# Replacing side chains on an acylphosphatase minibinder

A tryptophan sits in a loop near the C-terminus of an acylphosphatase from Niabella, its broad indole ring next in sequence to an arginine. This enzyme is our target, and a helical minibinder of 93 residues is modelled against that patch. Every structure and binding outcome here comes from computation, not measurement.

Target sequence: MKTKKIVITGKVQGVFFRKSAKEQADIMGILGTAENQSDGSVLIYAAGDEEPLQRFTDWCRKGPANATVTQVEVTDVPETQEYRWFEILG

Starting binder: SEEMREVFDQLDEEEAKIGYEFLQALAEGFFNKGYNYYELHKLLMKFIKEHGLSPRAQELFYKLASVFRKMMEKYVKEEEGEEKKLKEEEEEQ

The tryptophan is the target's Trp85. Its site also includes Arg84, a helix carrying Lys22, Asp26 and Ile27, and a patch around Leu31 and Asp49. A script chooses the replacements, all in the binder, and each mutant is compared with the working design, the best one so far.

## Mutant 1: p.Asn36Gln

The binder's Asn36, in the loop before helix 3, rests against the target's Leu31 and Arg84. The prediction flags p.Asn36Gln for a possible large loss of affinity. No reliable binding arrangement emerges, and Asn36 stays. Glutamine keeps the amide but adds a methylene, so length may matter here.

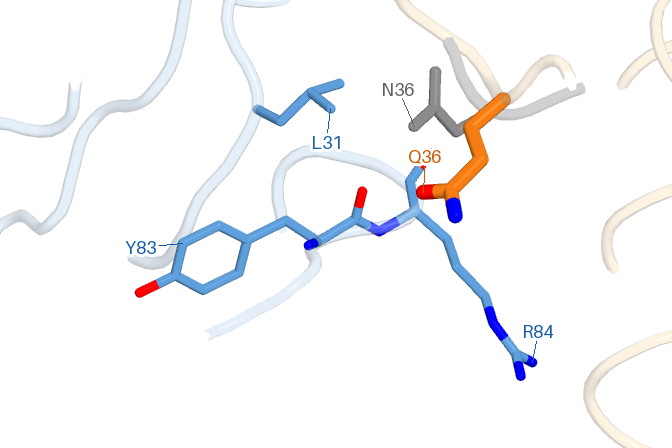
The p.Asn36Gln replacement by target Leu31, Tyr83 and Arg84, with the old side chain gray, the new one orange and target residues blue. Throughout, dashed lines are the polar contacts of just the one model drawn; only those that persist from model to model count as bonds in the text.

## Mutant 2: p.Asn36Asp, p.Tyr38Trp

Asn36 changes along with Tyr38 in helix 3, which contacts the target's Met1, Leu31 and Gly48 and hydrogen-bonds to its Asp49. Relative to the working design, the pair makes the predicted interaction much weaker. The complex is uncertain, and both are dropped. Tryptophan lacks tyrosine's hydroxyl and aspartate adds a charge, so either could be responsible.

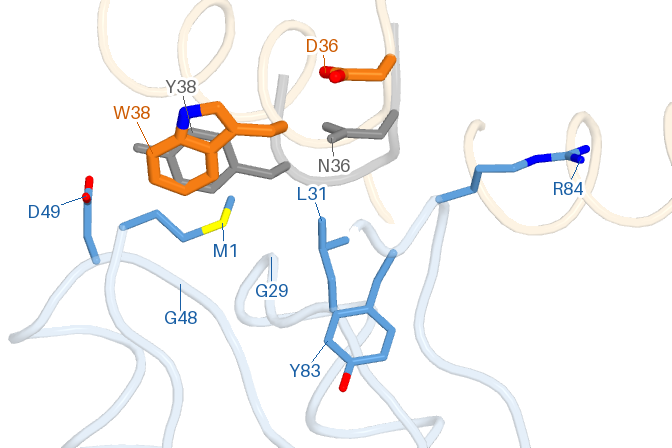
The p.Tyr38Trp and p.Asn36Asp replacements, with target residues including Leu31, Asp49 and Arg84.

## Mutant 3: p.Phe30Thr, p.Asn36Tyr, p.Tyr37Arg, p.Arg69Lys

In the binder, Phe30 (helix 2) and Asn36 touch target Arg84, Tyr37 (helix 3) shares a backbone hydrogen bond with it and touches target Trp85, and Arg69 (helix 4) meets target Asp26. When it comes to these replacements, modelled binding gets far worse. The binder has no dependable placement, and none is kept. An arginine beside target Arg84 might be repelled, but the causes cannot be separated.

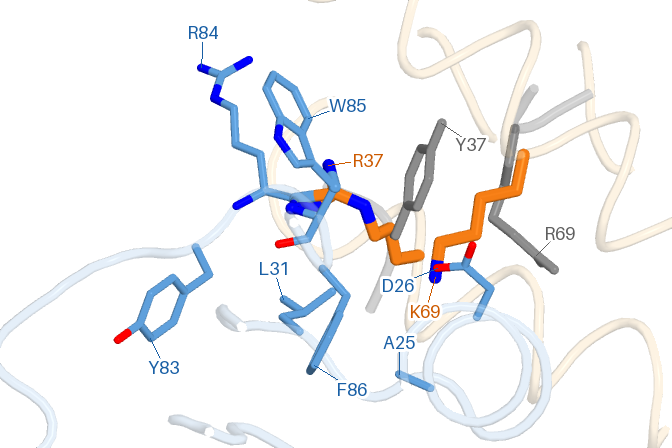
The p.Tyr37Arg and p.Arg69Lys replacements, with target residues including Asp26, Arg84 and Trp85.

## Mutant 4: p.Phe30Tyr, p.Arg69Lys

Phe30, against target Arg84, gains a hydroxyl, while Arg69, against target Asp26, becomes another basic residue. Introduced together, they give a predicted affinity that is badly compromised. With no trustworthy structure the cause stays open, and both are discarded. Chemically conservative replacements are not necessarily safe.

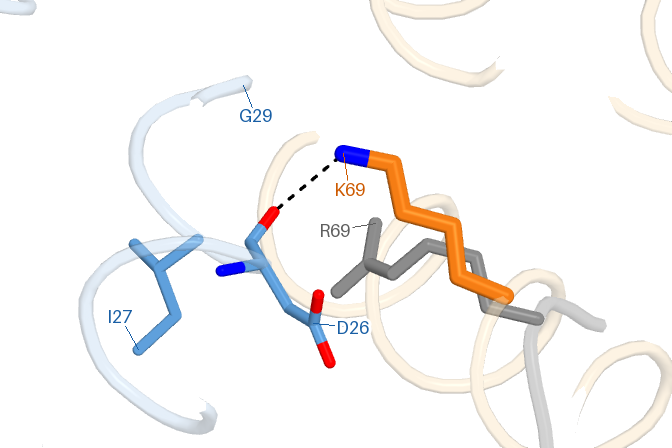
The p.Arg69Lys replacement near target Asp26, Ile27 and Gly29.

## Mutant 5: p.Glu73Ala

Glu73, in binder helix 4, forms a salt bridge with target Lys22 and touches Trp85, but also lies near the target's like-charged Asp26. As long as p.Glu73Ala is included, the binder is expected to fall far short of the working design. Its position becomes uncertain, and Glu73 stays. Losing the salt bridge and the side chain's reach probably outweighs any relief from repulsion.

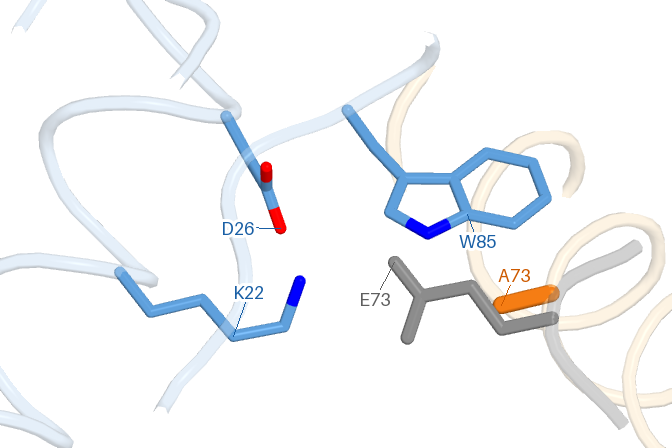
The p.Glu73Ala replacement among target Lys22, Asp26 and Trp85.

## Mutant 6: p.Gln10Met, p.Tyr37Asn, p.Arg69Ser, p.Glu73Arg

Gln10, in binder helix 1, has no steady target contact, while Tyr37, Arg69 and Glu73 between them cover the target's Lys22, Asp26, Arg84 and Trp85. The computed flag on this set is a possible steep drop in affinity. No convincing complex forms, and the set is dropped. Shrinking both 37 and 69 may remove too much surface, though no replacement can be judged individually.

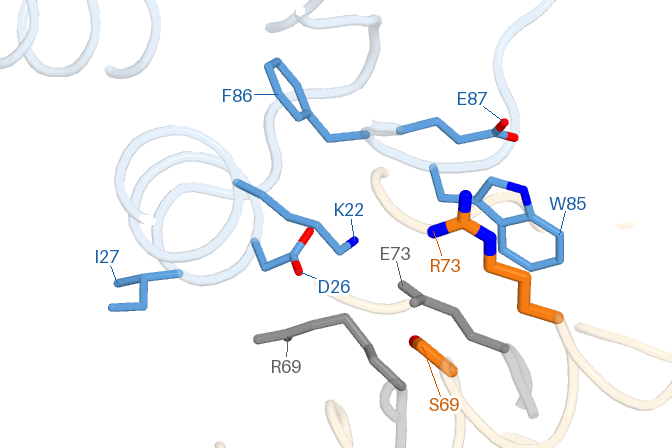
The p.Glu73Arg and p.Arg69Ser replacements, with target residues including Lys22, Asp26 and Trp85.

## Mutant 7: p.Tyr37Leu, p.Tyr62Phe, p.Arg69Met, p.Glu73Phe

The same three interface positions turn hydrophobic, and Tyr62, which touches target Ile27 from helix 4, loses its hydroxyl. Compared with the working design, the modelled interaction is far weaker. The binding arrangement is unresolved, and nothing carries forward. One possible cost is leaving target Lys22 without a charged partner.

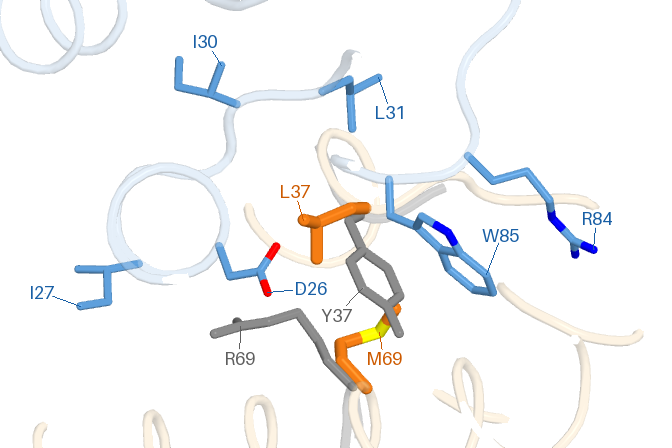
The p.Tyr37Leu and p.Arg69Met replacements, with target residues including Asp26, Arg84 and Trp85.

## Mutant 8: p.Glu73Leu

This time Glu73, the partner of target Lys22 and neighbor of Trp85, changes alone. With p.Glu73Leu, predicted binding gets much worse. The binder cannot be placed reliably, so Glu73 remains. Leucine offers more surface than alanine yet fails too, suggesting that this position needs a charged partner for the target's helix.

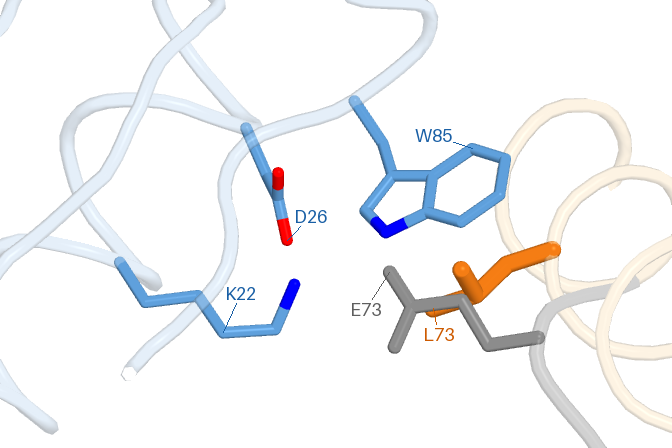
The p.Glu73Leu replacement beside target Lys22, Asp26 and Trp85.

## Mutant 9: p.Arg69Leu

Arg69 lies against target Asp26 without forming a steady salt bridge. Introduced into the binder, p.Arg69Leu gives a predicted affinity that is greatly improved. Leu69 keeps that contact and adds target Trp85, while binder Tyr37 now also reaches Asp26. A compact hydrophobic side chain probably fits beside the indole better than a long, charged one. This becomes the working design.

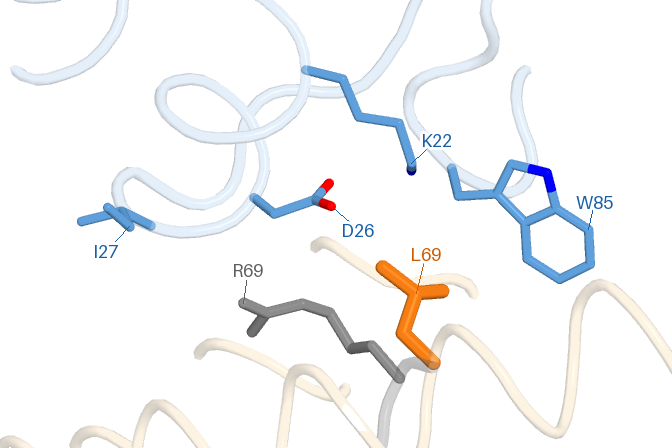
The p.Arg69Leu replacement with target Lys22, Asp26, Ile27 and Trp85.

## Mutant 10: p.His41Asn

In the working design, His41 of helix 3 hydrogen-bonds to the backbone of target Ile27 and lies against Met28 and Gly29. With p.His41Asn included, the binder is expected to underperform by a wide margin. Asn41 retains only the Gly29 contact, apparently too short to stand in for the imidazole ring. His41 stays.

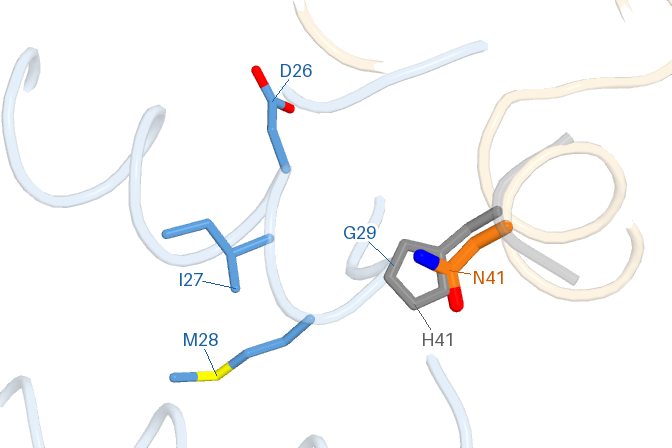
The p.His41Asn replacement along target Asp26, Ile27, Met28 and Gly29.

## Mutant 11: p.Tyr37Ala, p.Ser66Leu, p.Glu73Arg, p.Glu90Asp

Tyr37 touches the target's Asp26, Arg84 and Trp85, and Glu73 its Lys22 and Trp85. Ser66 and Glu90, both in helix 4, have no steady target contacts. The prediction flags this set for a possible affinity gain.

Ala37 gives up Asp26 but keeps Trp85 and the backbone bond to Arg84. Leu66 reaches target Asp26 and Ile27, binder Met72 now meets Trp85, and Asp90 stays off the target. Arg73 forms a salt bridge with target Asp26, hydrogen-bonds to the Phe86 backbone, and touches Trp85 and the like-charged Lys22.

The new packing and charge pairing plausibly both help, though neither is isolated. Arg73 also appeared in the unsuccessful mutant 6, so its surroundings seem to matter. All four replacements enter the working design.

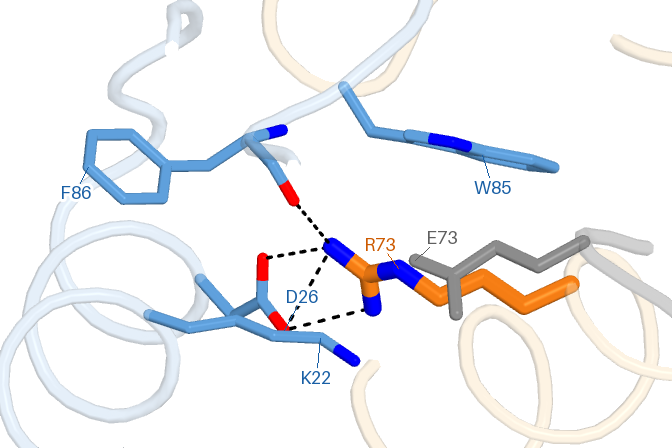
The p.Glu73Arg replacement among target Lys22, Asp26, Trp85 and Phe86.

## Mutant 12: p.Arg73Met

Arg73 links the target's Asp26 to its Phe86 backbone. Relative to the working design, p.Arg73Met makes the predicted interaction weaker. Met73 still touches target Lys22 and Trp85 but makes neither polar bond. Binder Met72 also loses Trp85, and binder Val76 loses target Arg84. The guanidinium group evidently adds something that a long hydrocarbon-like chain cannot, and Arg73 stays.

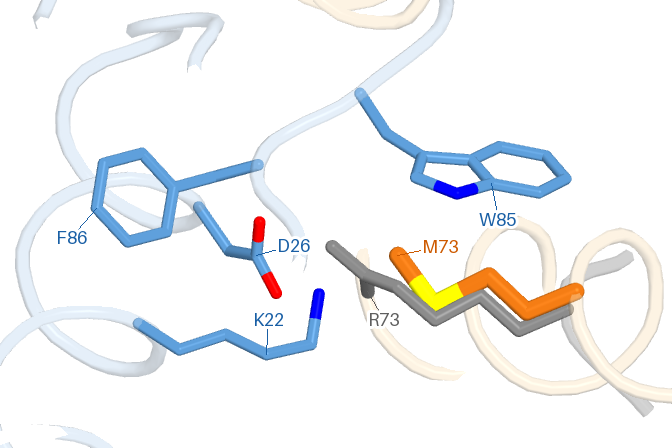
The p.Arg73Met replacement with target Lys22, Asp26, Trp85 and Phe86.

## Mutant 13: p.Phe30Leu, p.Asn36Asp

Phe30 now rests on target Trp85, and Asn36 still meets target Leu31 and Arg84. As for this pair, computed binding gets far worse. No credible complex emerges, and both are dropped. Aspartate might seem a natural partner for Arg84, but neither mutant containing it has fared well, although each has a second replacement.

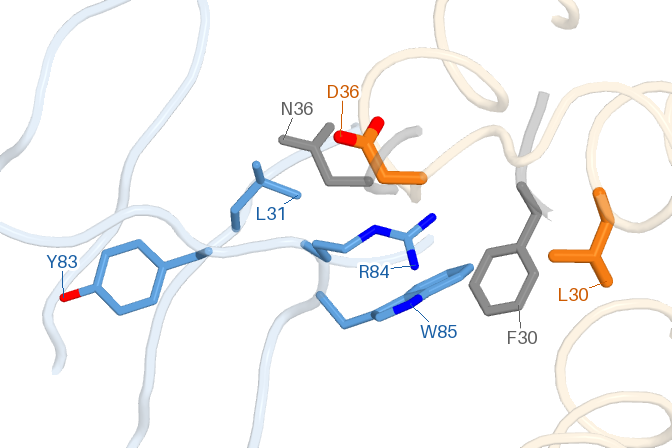
The p.Asn36Asp and p.Phe30Leu replacements near target Leu31, Tyr83, Arg84 and Trp85.

## Mutant 14: p.Met72Arg

Met72, in helix 4, lies against target Trp85. Introduced into the binder, p.Met72Arg gives a modelled affinity that is severely compromised. The binder's placement becomes unreliable, and Met72 stays. Arginine can stack on tryptophan, but here it may put a charge into a hydrophobic cluster, right beside binder Arg73.

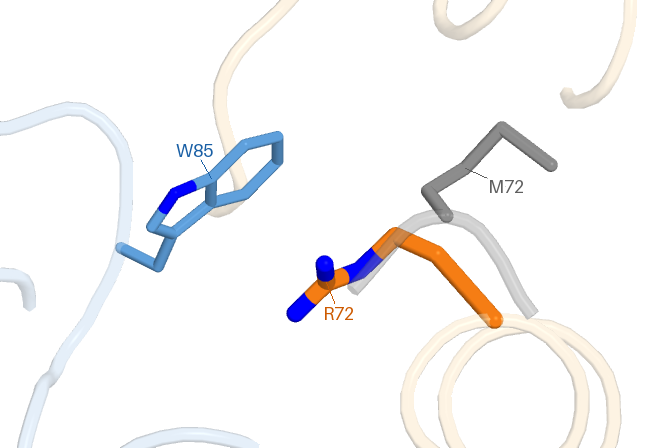
The p.Met72Arg replacement next to target Trp85.

## Mutant 15: p.Phe30Leu, p.Leu66Ile

Phe30 contacts target Trp85, and Leu66 covers target Asp26 and Ile27. As long as these replacements are included, the binder is predicted to trail the working design badly. There is no dependable structure, and neither is kept. Losing the aromatic ring could be costly, as could putting a beta-branched residue in the helix.

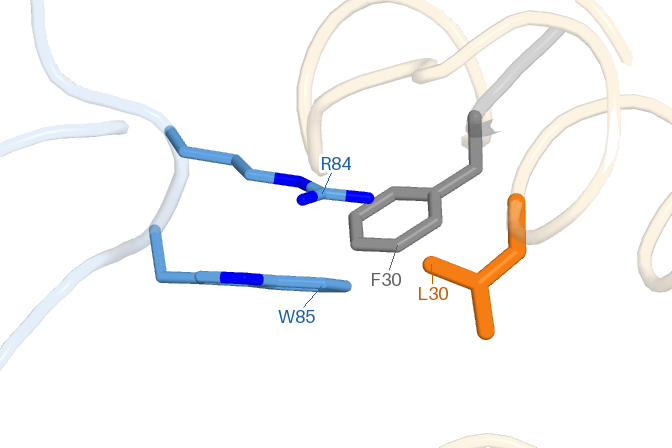
The p.Phe30Leu replacement beside target Arg84 and Trp85.

## Mutant 16: p.Leu69Gly, p.Arg73Gln

Leu69 and Arg73, a helical turn apart, both contact target Asp26 and Trp85. The modelled flag on this pair is a possible large affinity loss. Gly69 makes no steady contact, and binder Met72 loses Trp85. Gln73 touches Trp85 and hydrogen-bonds to target Lys22, but the bonds to Asp26 and Phe86 are gone. Glycine may also loosen the helix. Both are discarded.

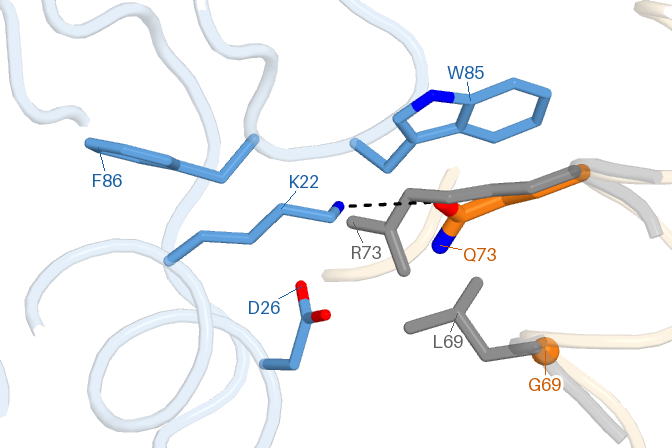
The p.Arg73Gln and p.Leu69Gly replacements with target Lys22, Asp26, Trp85 and Phe86.

## Mutant 17: p.Ala65Phe, p.Glu91Gln

Neither Ala65 nor Glu91, both in helix 4, has a steady target contact. Relative to the working design, the pair makes the predicted interaction stronger. Phe65 only grazes target Asp26, Gln91 stays away from the target, and binder Leu69 loses its Trp85 contact. These contacts do not explain the gain. Both replacements join the working design.

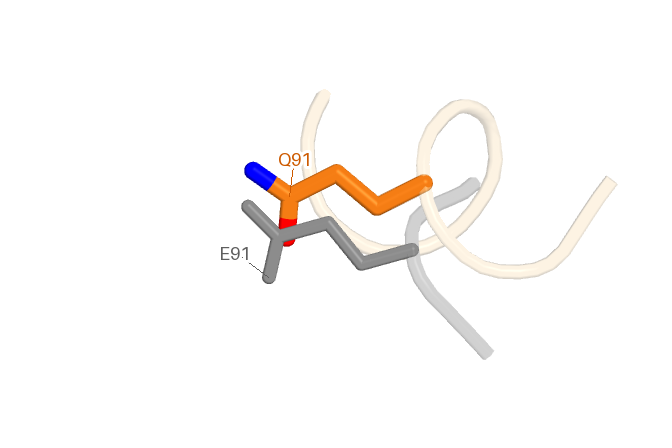
The p.Glu91Gln replacement, with the old binder superimposed on the new pose and no target residue close enough to draw.

## Mutant 18: p.Phe30Trp, p.Arg73Asn

Phe30 and Arg73 both touch target Trp85, and Arg73 also bonds to target Asp26 and Phe86. When it comes to this pair, predicted binding gets worse. Trp30 contacts target Arg84 and Trp85, and both it and binder Tyr35 gain hydrogen bonds to Arg84 involving backbone atoms. Asn73, however, keeps only Trp85, and binder Val76 loses Arg84. The losses at 73 may outweigh the additions. Neither replacement is kept.

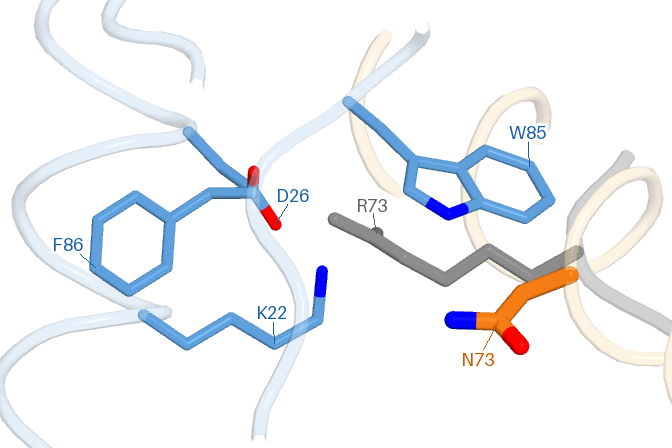
The p.Arg73Asn replacement among target Lys22, Asp26, Trp85 and Phe86.

## The final design

The best design overall is mutant 17, with a confidently modelled interface and predicted binding far better than the start. It carries p.Tyr37Ala, p.Ala65Phe, p.Ser66Leu, p.Arg69Leu, p.Glu73Arg, p.Glu90Asp and p.Glu91Gln.

Final binder: SEEMREVFDQLDEEEAKIGYEFLQALAEGFFNKGYNAYELHKLLMKFIKEHGLSPRAQELFYKLFLVFLKMMRKYVKEEEGEEKKLKEEDQEQ

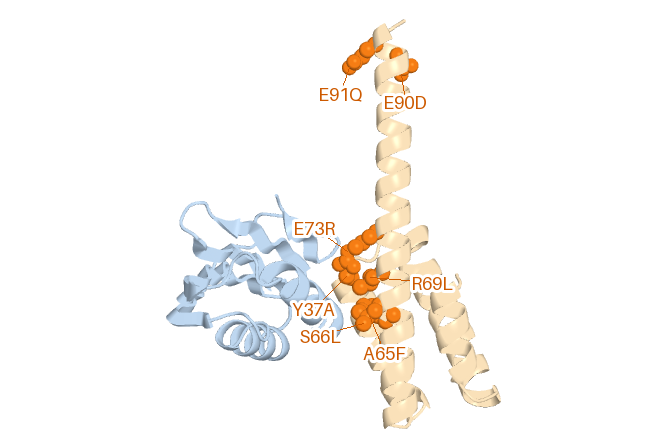
The whole final complex, with the target pale blue, the binder pale orange and side chains that differ from the start as orange spheres.

## What this target wants

The predictions favor surrounding target Trp85 with nonpolar surface, supplied by binder Phe30, Ala37, Met72 and Val76. Position 37 can be small while keeping its backbone bond to target Arg84. Along the target's Asp26 and Ile27, they favor leucine at binder position 69, the only gain traced to a single replacement, accompanied by Leu66 and Tyr62.

Polar contacts appear to need the right reach. In the final setting, binder position 73 does best with arginine, spanning target Asp26 and the Phe86 backbone. Binder His41 reaches the target's Ile27 backbone, and Asn36 fits against its Leu31 and Arg84. Binder Tyr38 and Lys42 pair with target Asp49, though neither is tested alone.

The predictions argue against an uncharged residue at 73, arginine at 72, a shorter side chain at 41 and a longer amide at 36. They also suggest caution with Phe30, since every mutant that replaces it loses ground, albeit always alongside other replacements.